The target was the cobalamin biosynthesis protein CbiX, from Clostridia.

Target sequence: MKEGVILLGHGSRREEANEEIRSMAKMVQEADKEGLYEVAFLSFGTPHLADAAEVLIEKGCEKIVVVPMFLVTGNHINRDIPSRLLLQKTTYPNINFVLAKHFGAHPGIISIVQERIKEASTLI

Starting minibinder: NEELEEIMEMIENMFAEFLASLERGSPKKYESLFKIFMNFVYELLKEEGLEAGLSDEEVEEAFQKLKKYYSKEVDKFIAKLRQ

The predicted pose of the binder on its target:
Amino acid sequence: MKEGVILLGHGSRREEANEEIRSMAKMVQEADKEGLYEVAFLSFGTPHLADAAEVLIEKGCEKIVVVPMFLVTGNHINRDIPSRLLLQKTTYPNINFVLAKHFGAHPGIISIVQERIKEASTLI
Amino acid sequence: NEELEEIMEMIENMFAEFLASLERGSPKKYESLFKIFMNFVYELLKEEGLEAGLSDEEVEEAFQKLKKYYSKEVDKFIAKLRQ
Repeated sequence: MKEGVILLGHGSRREEANEEIRSMAKMVQEADKEGLYEVAFLSFGTPHLADAAEVLIEKGCEKIVVVPMFLVTGNHINRDIPSRLLLQKTTYPNINFVLAKHFGAHPGIISIVQERIKEASTLI
Repeated sequence: NEELEEIMEMIENMFAEFLASLERGSPKKYESLFKIFMNFVYELLKEEGLEAGLSDEEVEEAFQKLKKYYSKEVDKFIAKLRQ
């Protein structure tokens, strides 16, 4: 089963925030050069989920894993993303859409926190 | 009211995704896709609207008004696709 991944950001009117998501997606792609990765945004940014899904389907994917690029849970995880995946499943009933867990309280996140504490400098 | 503005922004963002899905997928499925969109609008209004102080009657009235509005917007979009 050919698998694609959508790295799904919230999206922001501040394009700098969207570029951070795109930079993360580039790092993910570089770490797995054979993988099929697309970025998408829920709001304020392109591509939309539907656009990213179409790209992966055109590349022959039969399974699409959506990874929410979110630190913590909330209405986007519990309401918004599932509703958008229902739109996609309705559009492409033969595609297996899977919602991965958001980041949450993952040990990798704790390592980042510790690193940022060590890097912190005098703010004022 | 700032909270109602946020509700409307969430609705508009979901509508943009609905339009993208309609354009990319199958226009023949527009009724199914529109039902999914309107169910989202209803759940959002019920949860966030009641929390923002709307009555049950105000939620229902807002829902019907939005359904009428977005039905017309979908008709315009489909007509534009046929051009």

All structures and effects on binding described here were computed predictions, and none was measured.

The first design changed binder Glu9 to Lys and Glu17 to Gln, both in helix 1. Glu9 had formed a salt bridge with target Arg13 and lain against Phe44. Glu17 had paired with target Arg84, touched Leu49 and hydrogen-bonded to the backbone of Leu49 and Ala50. With these edits, the predicted complex seemed far more loosely bound than the starting baseline. No reliable pose emerged. Removing acids that faced arginines was a plausible cause, though this design could not separate the edits.

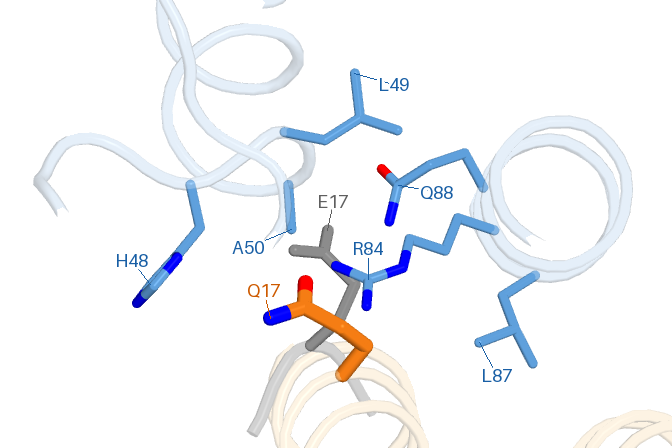
Glu17 to Gln near target Leu49, Ala50 and Arg84, with the old side chain in gray, the new one in orange and target residues in blue. The close-ups each come from a single predicted structure, whose polar contacts are dashed; some don't hold up in repeat predictions, and the text doesn't count them.

Binder Arg24, in helix 1, was changed to Met. It had formed salt bridges with target Asp51 and Glu54. The predicted effect, judged against the baseline, was a reduction in binding. Met24 rested against target Glu54 and Tyr92, while binder Glu9 lost its salt bridge and Asn13 its hydrogen bond. A neutral chain probably could not replace a positive charge at this acidic patch.

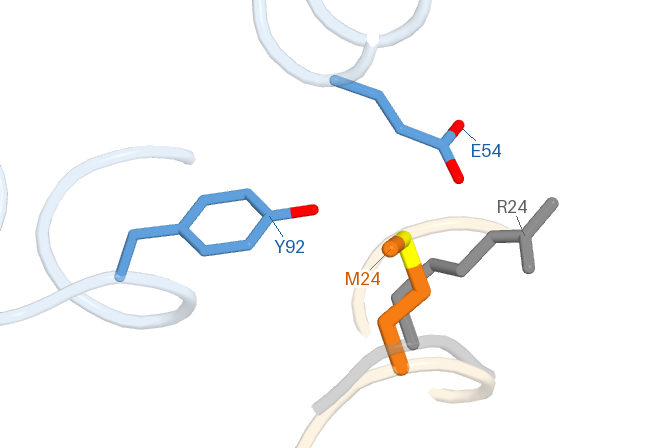
Arg24 to Met beside target Glu54 and Tyr92, with the old binder laid onto the new pose.

The next edit was Ser21 to Thr, in binder helix 1, where the serine had hydrogen-bonded to target Gln88. It was predicted to be strongly affinity-enhancing, and the design became the baseline. Thr21 kept the hydrogen bond and also touched target Leu87, while binder Met14 traded Leu87 for Asp80. The added methyl group likely supplied nonpolar contact without sacrificing the hydroxyl.

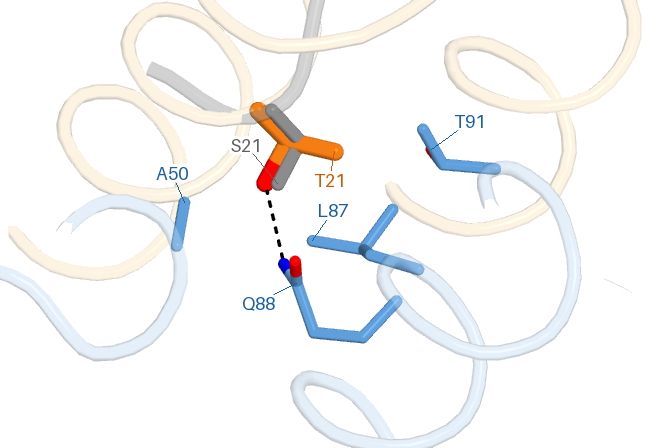
Ser21 to Thr near target Leu87 and Gln88.

In binder helix 2, Phe40 was changed to Leu. Its ring had lain against target Arg79, Asp80 and Ser83. With leucine there, the modelled complex seemed much more loosely bound. The binder could not be placed with confidence, perhaps because a smaller, branched side chain could not cover this stretch of target helix as a flat ring had.

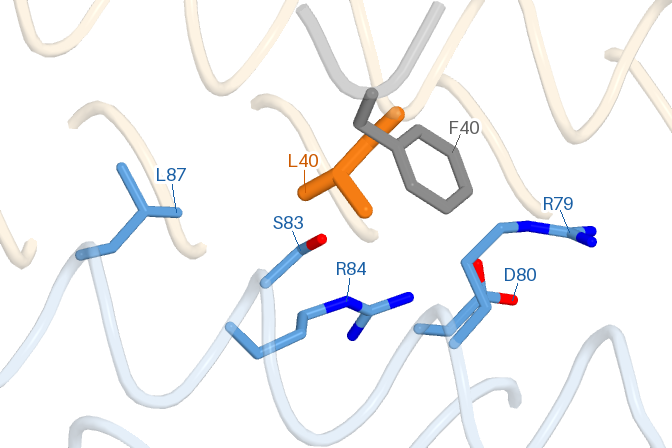
Phe40 to Leu near target Arg79, Asp80 and Ser83.

Further along helix 2, binder Glu48, which had a salt bridge with target Arg79, became Ser. The computed effect was weaker binding than the baseline's. Ser48 made no consistent contact with the target, presumably being too short to reach the arginine and lacking the charge to attract it.

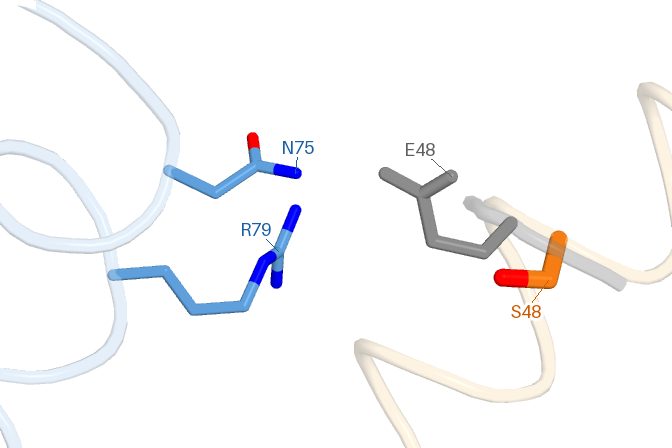
Glu48 to Ser near target Asn75 and Arg79.

Another design combined Asn13 to Pro in binder helix 1 with Leu33 to Phe in helix 2. Asn13 had hydrogen-bonded to target Ser43, and Leu33 had nestled against target Leu87 and Thr90. The prediction marked the pair as strongly affinity-reducing, and gave no trustworthy pose. Proline may have distorted the helix, or phenylalanine may have crowded the interface; neither edit was tested alone.

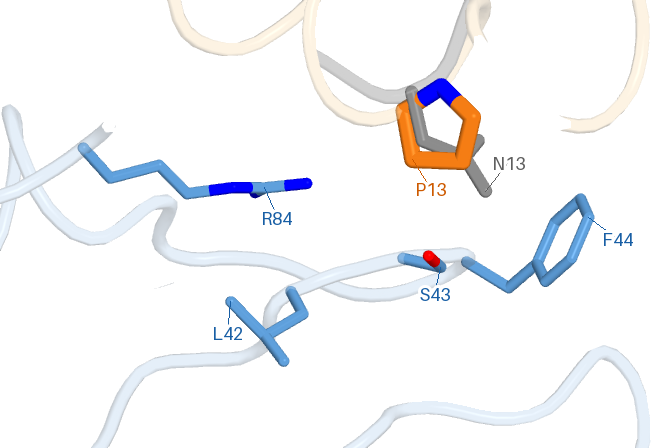
Asn13 to Pro near target Leu42, Ser43 and Phe44.

Binder Met14, in helix 1, was changed to Trp. It had touched target Asp80, Ser83 and Arg84. With this edit, the complex was predicted to be far more loosely bound. Trp14 contacted target Ser83, Arg84 and Leu87, so the contacts explained little. The rigid ring may have fitted less comfortably than the flexible methionine.

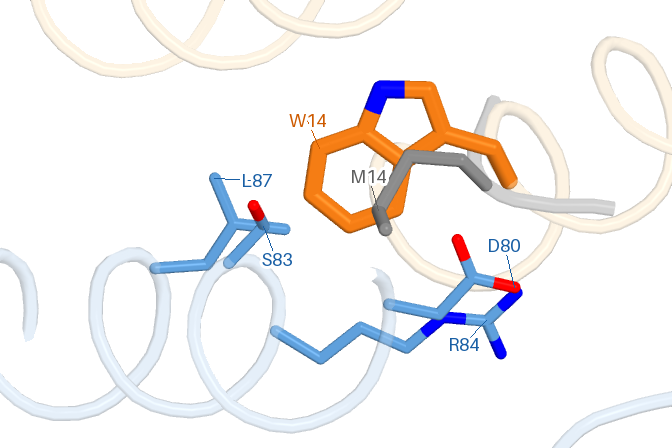
Met14 to Trp among target Asp80, Ser83, Arg84 and Leu87.

Binder Phe40, still resting on target Arg79, Asp80 and Ser83, was next changed to His. Against the baseline, the predicted effect was a large reduction in binding. His40 hydrogen-bonded to Asp80 and still touched Ser83, but left Arg79. Binder Met14 also lost contact with Asp80 and Ser83, and Asn13 lost its bond to Ser43. The new hydrogen bond apparently could not compensate for a smaller, more polar ring.

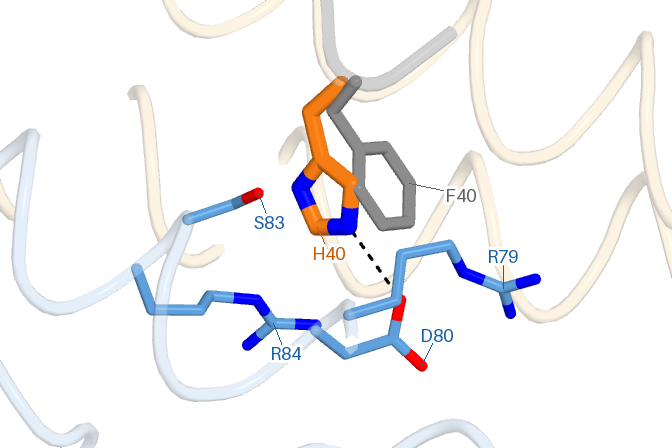
Phe40 to His near target Arg79, Asp80 and Ser83.

The following design changed binder Thr21 to Leu. The threonine had touched target Leu87 and hydrogen-bonded to Gln88. The edit was computed to lower affinity sharply. Leu21 reached target Ala50, Leu87, Gln88 and Thr91 but could not form the hydrogen bond, and binder Glu17 came away from target Leu49, bonding to Gln88. The site seemed to suit a small hydroxyl-bearing residue, with extra bulk disturbing a neighbour.

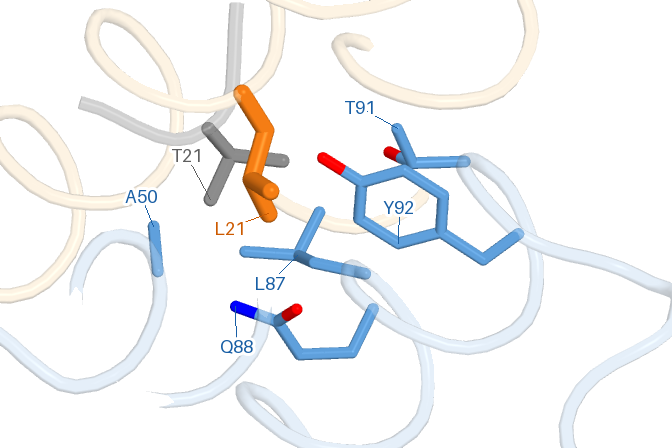
Thr21 to Leu among target Ala50, Leu87, Gln88 and Thr91.

Binder Ile36, in helix 2, had sat against target Leu86, Leu87 and Thr90, and was changed to Thr. With threonine, the modelled complex seemed much less tightly bound. Thr36 still touched the leucines but no longer reached Thr90. Shortening the side chain and bringing a hydroxyl to this largely nonpolar patch probably weakened the packing.

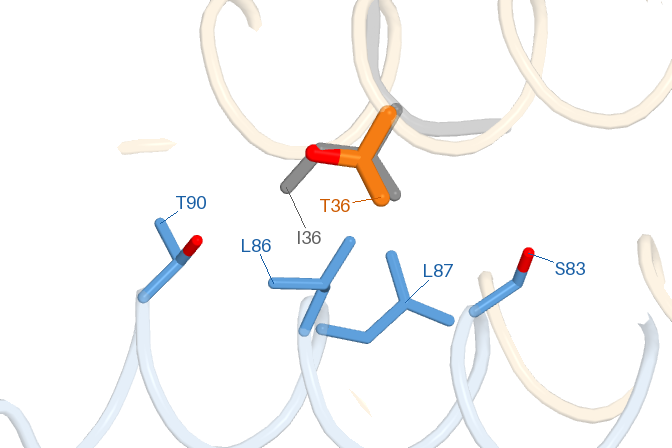
Ile36 to Thr near target Leu86, Leu87 and Thr90.

In helix 1, binder Ala20, which touched target His48, became Val. Its predicted effect on binding was about neutral, and the baseline stayed as it was. Val20 added contact with target Ala50, while binder Asn13 lost its hydrogen bond to Ser43. There appeared to be room for a slightly larger residue, but no net benefit.

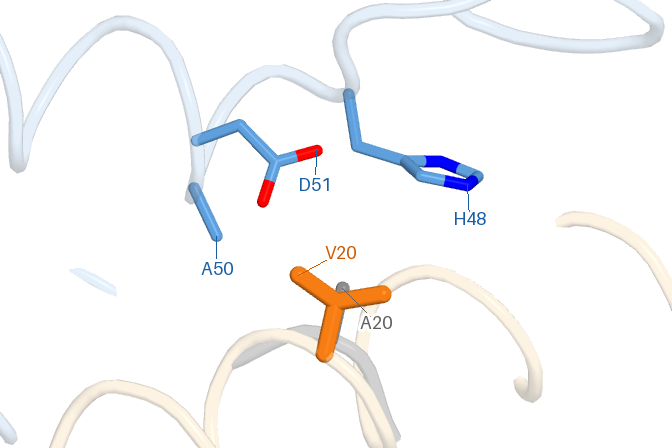
Ala20 to Val near target His48 and Ala50.

The next design paired Phe40 to Tyr with Leu44 to Val, both in binder helix 2. Phe40 had covered target Arg79, Asp80 and Ser83, and Leu44 had touched Arg79. Together they were predicted to be affinity-enhancing, and both entered the baseline. Tyr40 stayed against Arg79 and Asp80 and hydrogen-bonded to Asp80, though it no longer touched Ser83. Val44 kept the Arg79 contact, and binder Met14 moved from Asp80 back to Leu87. Tyrosine may have offered a hydrogen bond while preserving the large ring that histidine lacked, but the gain could not be assigned to either edit alone.

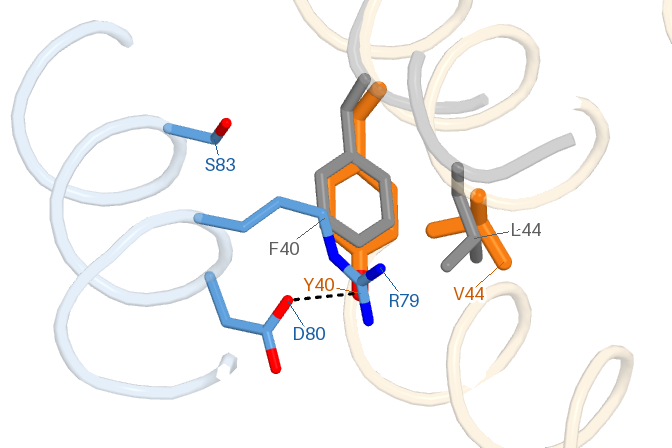
Phe40 to Tyr and Leu44 to Val near target Arg79, Asp80 and Ser83.

Binder Glu17 was then changed to Asn. It had lain against target His48, Leu49 and Arg84, with a salt bridge to Arg84 and hydrogen bonds to the backbone of Leu49 and Ala50. With this edit, the predicted complex seemed more loosely bound. Asn17 still touched His48 and Arg84, but bonded to the backbone of target Leu42 instead, and the salt bridge was gone. The shorter, neutral amide probably could not stand in for the carboxylate.

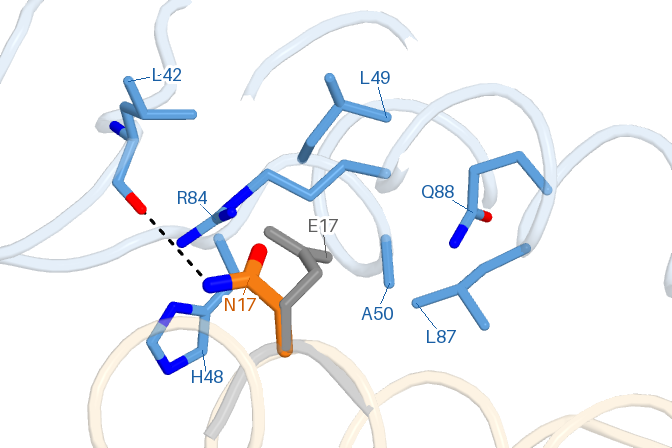
Glu17 to Asn near target Leu42, His48, Leu49, Ala50 and Arg84.

Glu17 to Gln was also tried alone, on the same binder residue that linked target Arg84 with the backbone of Leu49 and Ala50. Judged against the baseline, the computed effect was a large reduction in binding. Gln17 merely rested on Arg84, and binder Asn13 left target Ser43 for Arg84. Since glutamine matches glutamate in length, the negative charge seemed to be what mattered. Why it fared worse than asparagine was less clear.

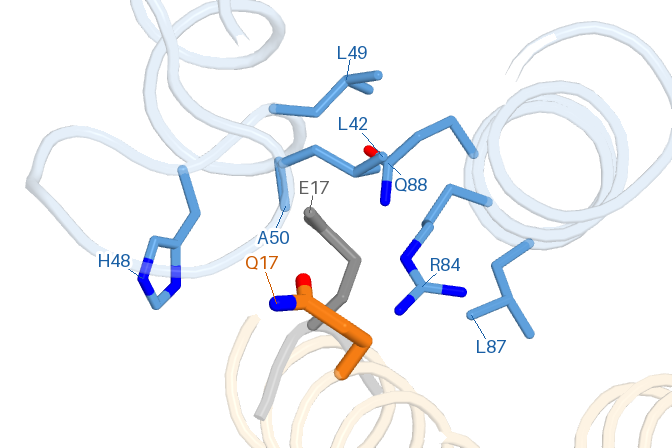
Glu17 to Gln near target Leu49, Ala50 and Arg84.

A further design changed binder Glu17 to Val and Glu48 to Pro. Glu17 had held its links to target Leu49, Ala50 and Arg84, while Glu48 had paired with target Arg79 and hydrogen-bonded to Asn75. The combination was predicted to reduce affinity greatly. No dependable pose was found. Each edit removed an acid facing an arginine, and proline may also have disturbed helix 2, but their shares of the loss were unknown.

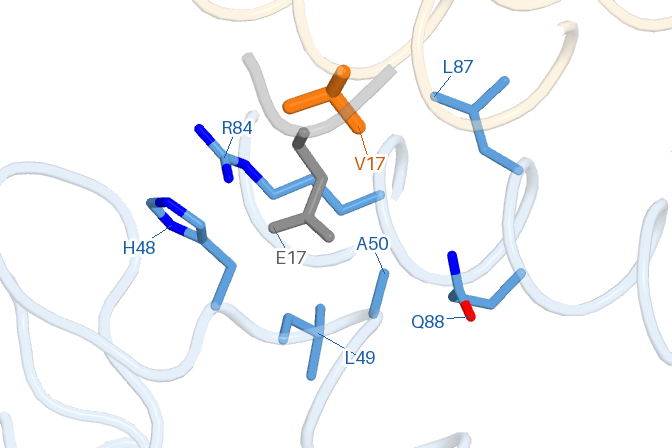
Glu17 to Val near target Leu49, Ala50 and Arg84.

Binder Met14, now against target Ser83, Arg84 and Leu87, became Arg. With that edit, the modelled complex seemed far more loosely bound, and its arrangement was uncertain. A positive charge beside Arg84 and the nonpolar Leu87 was likely unfavorable. Taken with the tryptophan result, this suggested a preference for a slim, uncharged side chain.

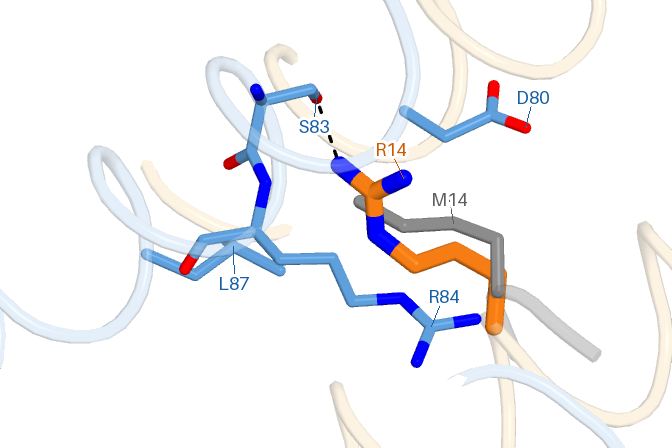
Met14 to Arg near target Ser83, Arg84 and Leu87.

Binder Glu9, which paired with target Arg13 and touched Phe44, was changed to Arg. The predicted effect on binding was roughly neutral, and the baseline was kept. Arg9 sat close to the like charge of Arg13, so the contacts did not account for the tolerance. The original salt bridge may have contributed little.

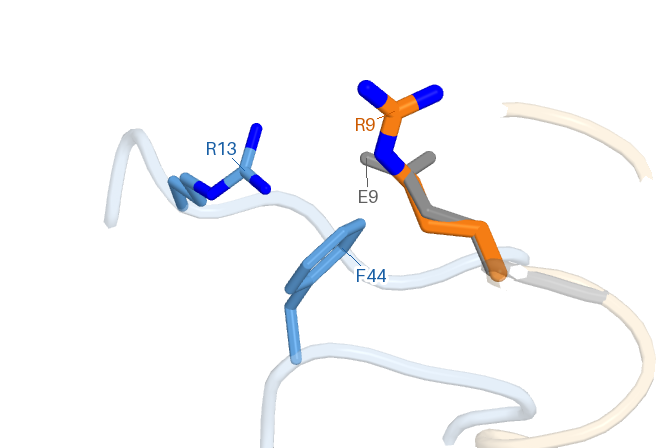
Glu9 to Arg near target Arg13 and Phe44.

Binder Gly25, in the loop after helix 1, had only grazed target Thr91 and was changed to Ala. The edit was predicted to be affinity-enhancing, and the design became the baseline. Ala25 settled against Thr91 and binder Arg24 packed against target Asp51, although binder Lys29 lost a hydrogen bond to the Thr91 backbone. The methyl group probably filled a small gap, and may have stiffened the loop.

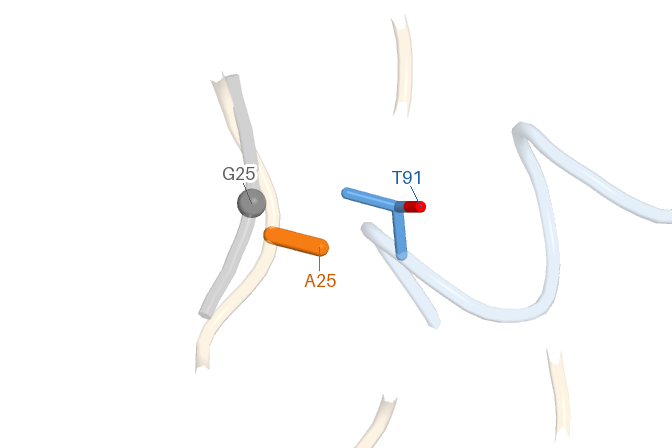
Gly25 to Ala beside target Thr91.

The best design overall carried Ser21 to Thr, Gly25 to Ala, Phe40 to Tyr and Leu44 to Val. It was predicted to bind far better than the starting minibinder, with a confidently modelled interface.

Final sequence: NEELEEIMEMIENMFAEFLATLERASPKKYESLFKIFMNYVYEVLKEEGLEAGLSDEEVEEAFQKLKKYYSKEVDKFIAKLRQ

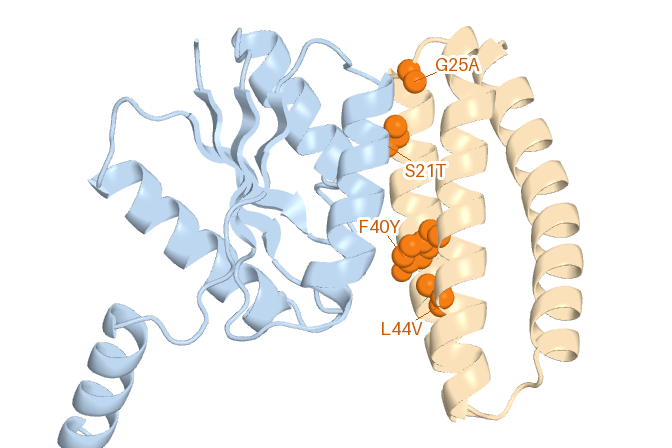
The whole final complex, with the target in pale blue, the binder in pale orange and the side chains that differ from the start as orange spheres.

The predictions favored a binder that combined nonpolar packing around target Leu87 with matching charges nearby. On the binder, that meant flexible Met14 and hydrophobic Ile36, alongside Phe18 and Leu33, which were not varied alone. Small side chains suited the region from target Leu87 to Thr91: Thr21, with both a hydroxyl and a methyl, and Ala25. Binder position 40 called for a large aromatic ring against target Arg79 and Asp80, with the best result coming from Tyr40 together with Val44. The favored charges were binder Glu17 at target Arg84 and the Leu49 and Ala50 backbone, Arg24 at target Asp51 and Glu54, and Glu48 at target Arg79. Binder positions 9 and 20 tolerated the single edits tried.

The predictions argued against neutralizing binder positions 17, 24 or 48, placing a bulky ring or positive charge at 14, putting leucine at 21, or using smaller or more polar residues such as Thr36, Leu40 and His40. Helical prolines were also suspect, though they were only tried alongside other edits.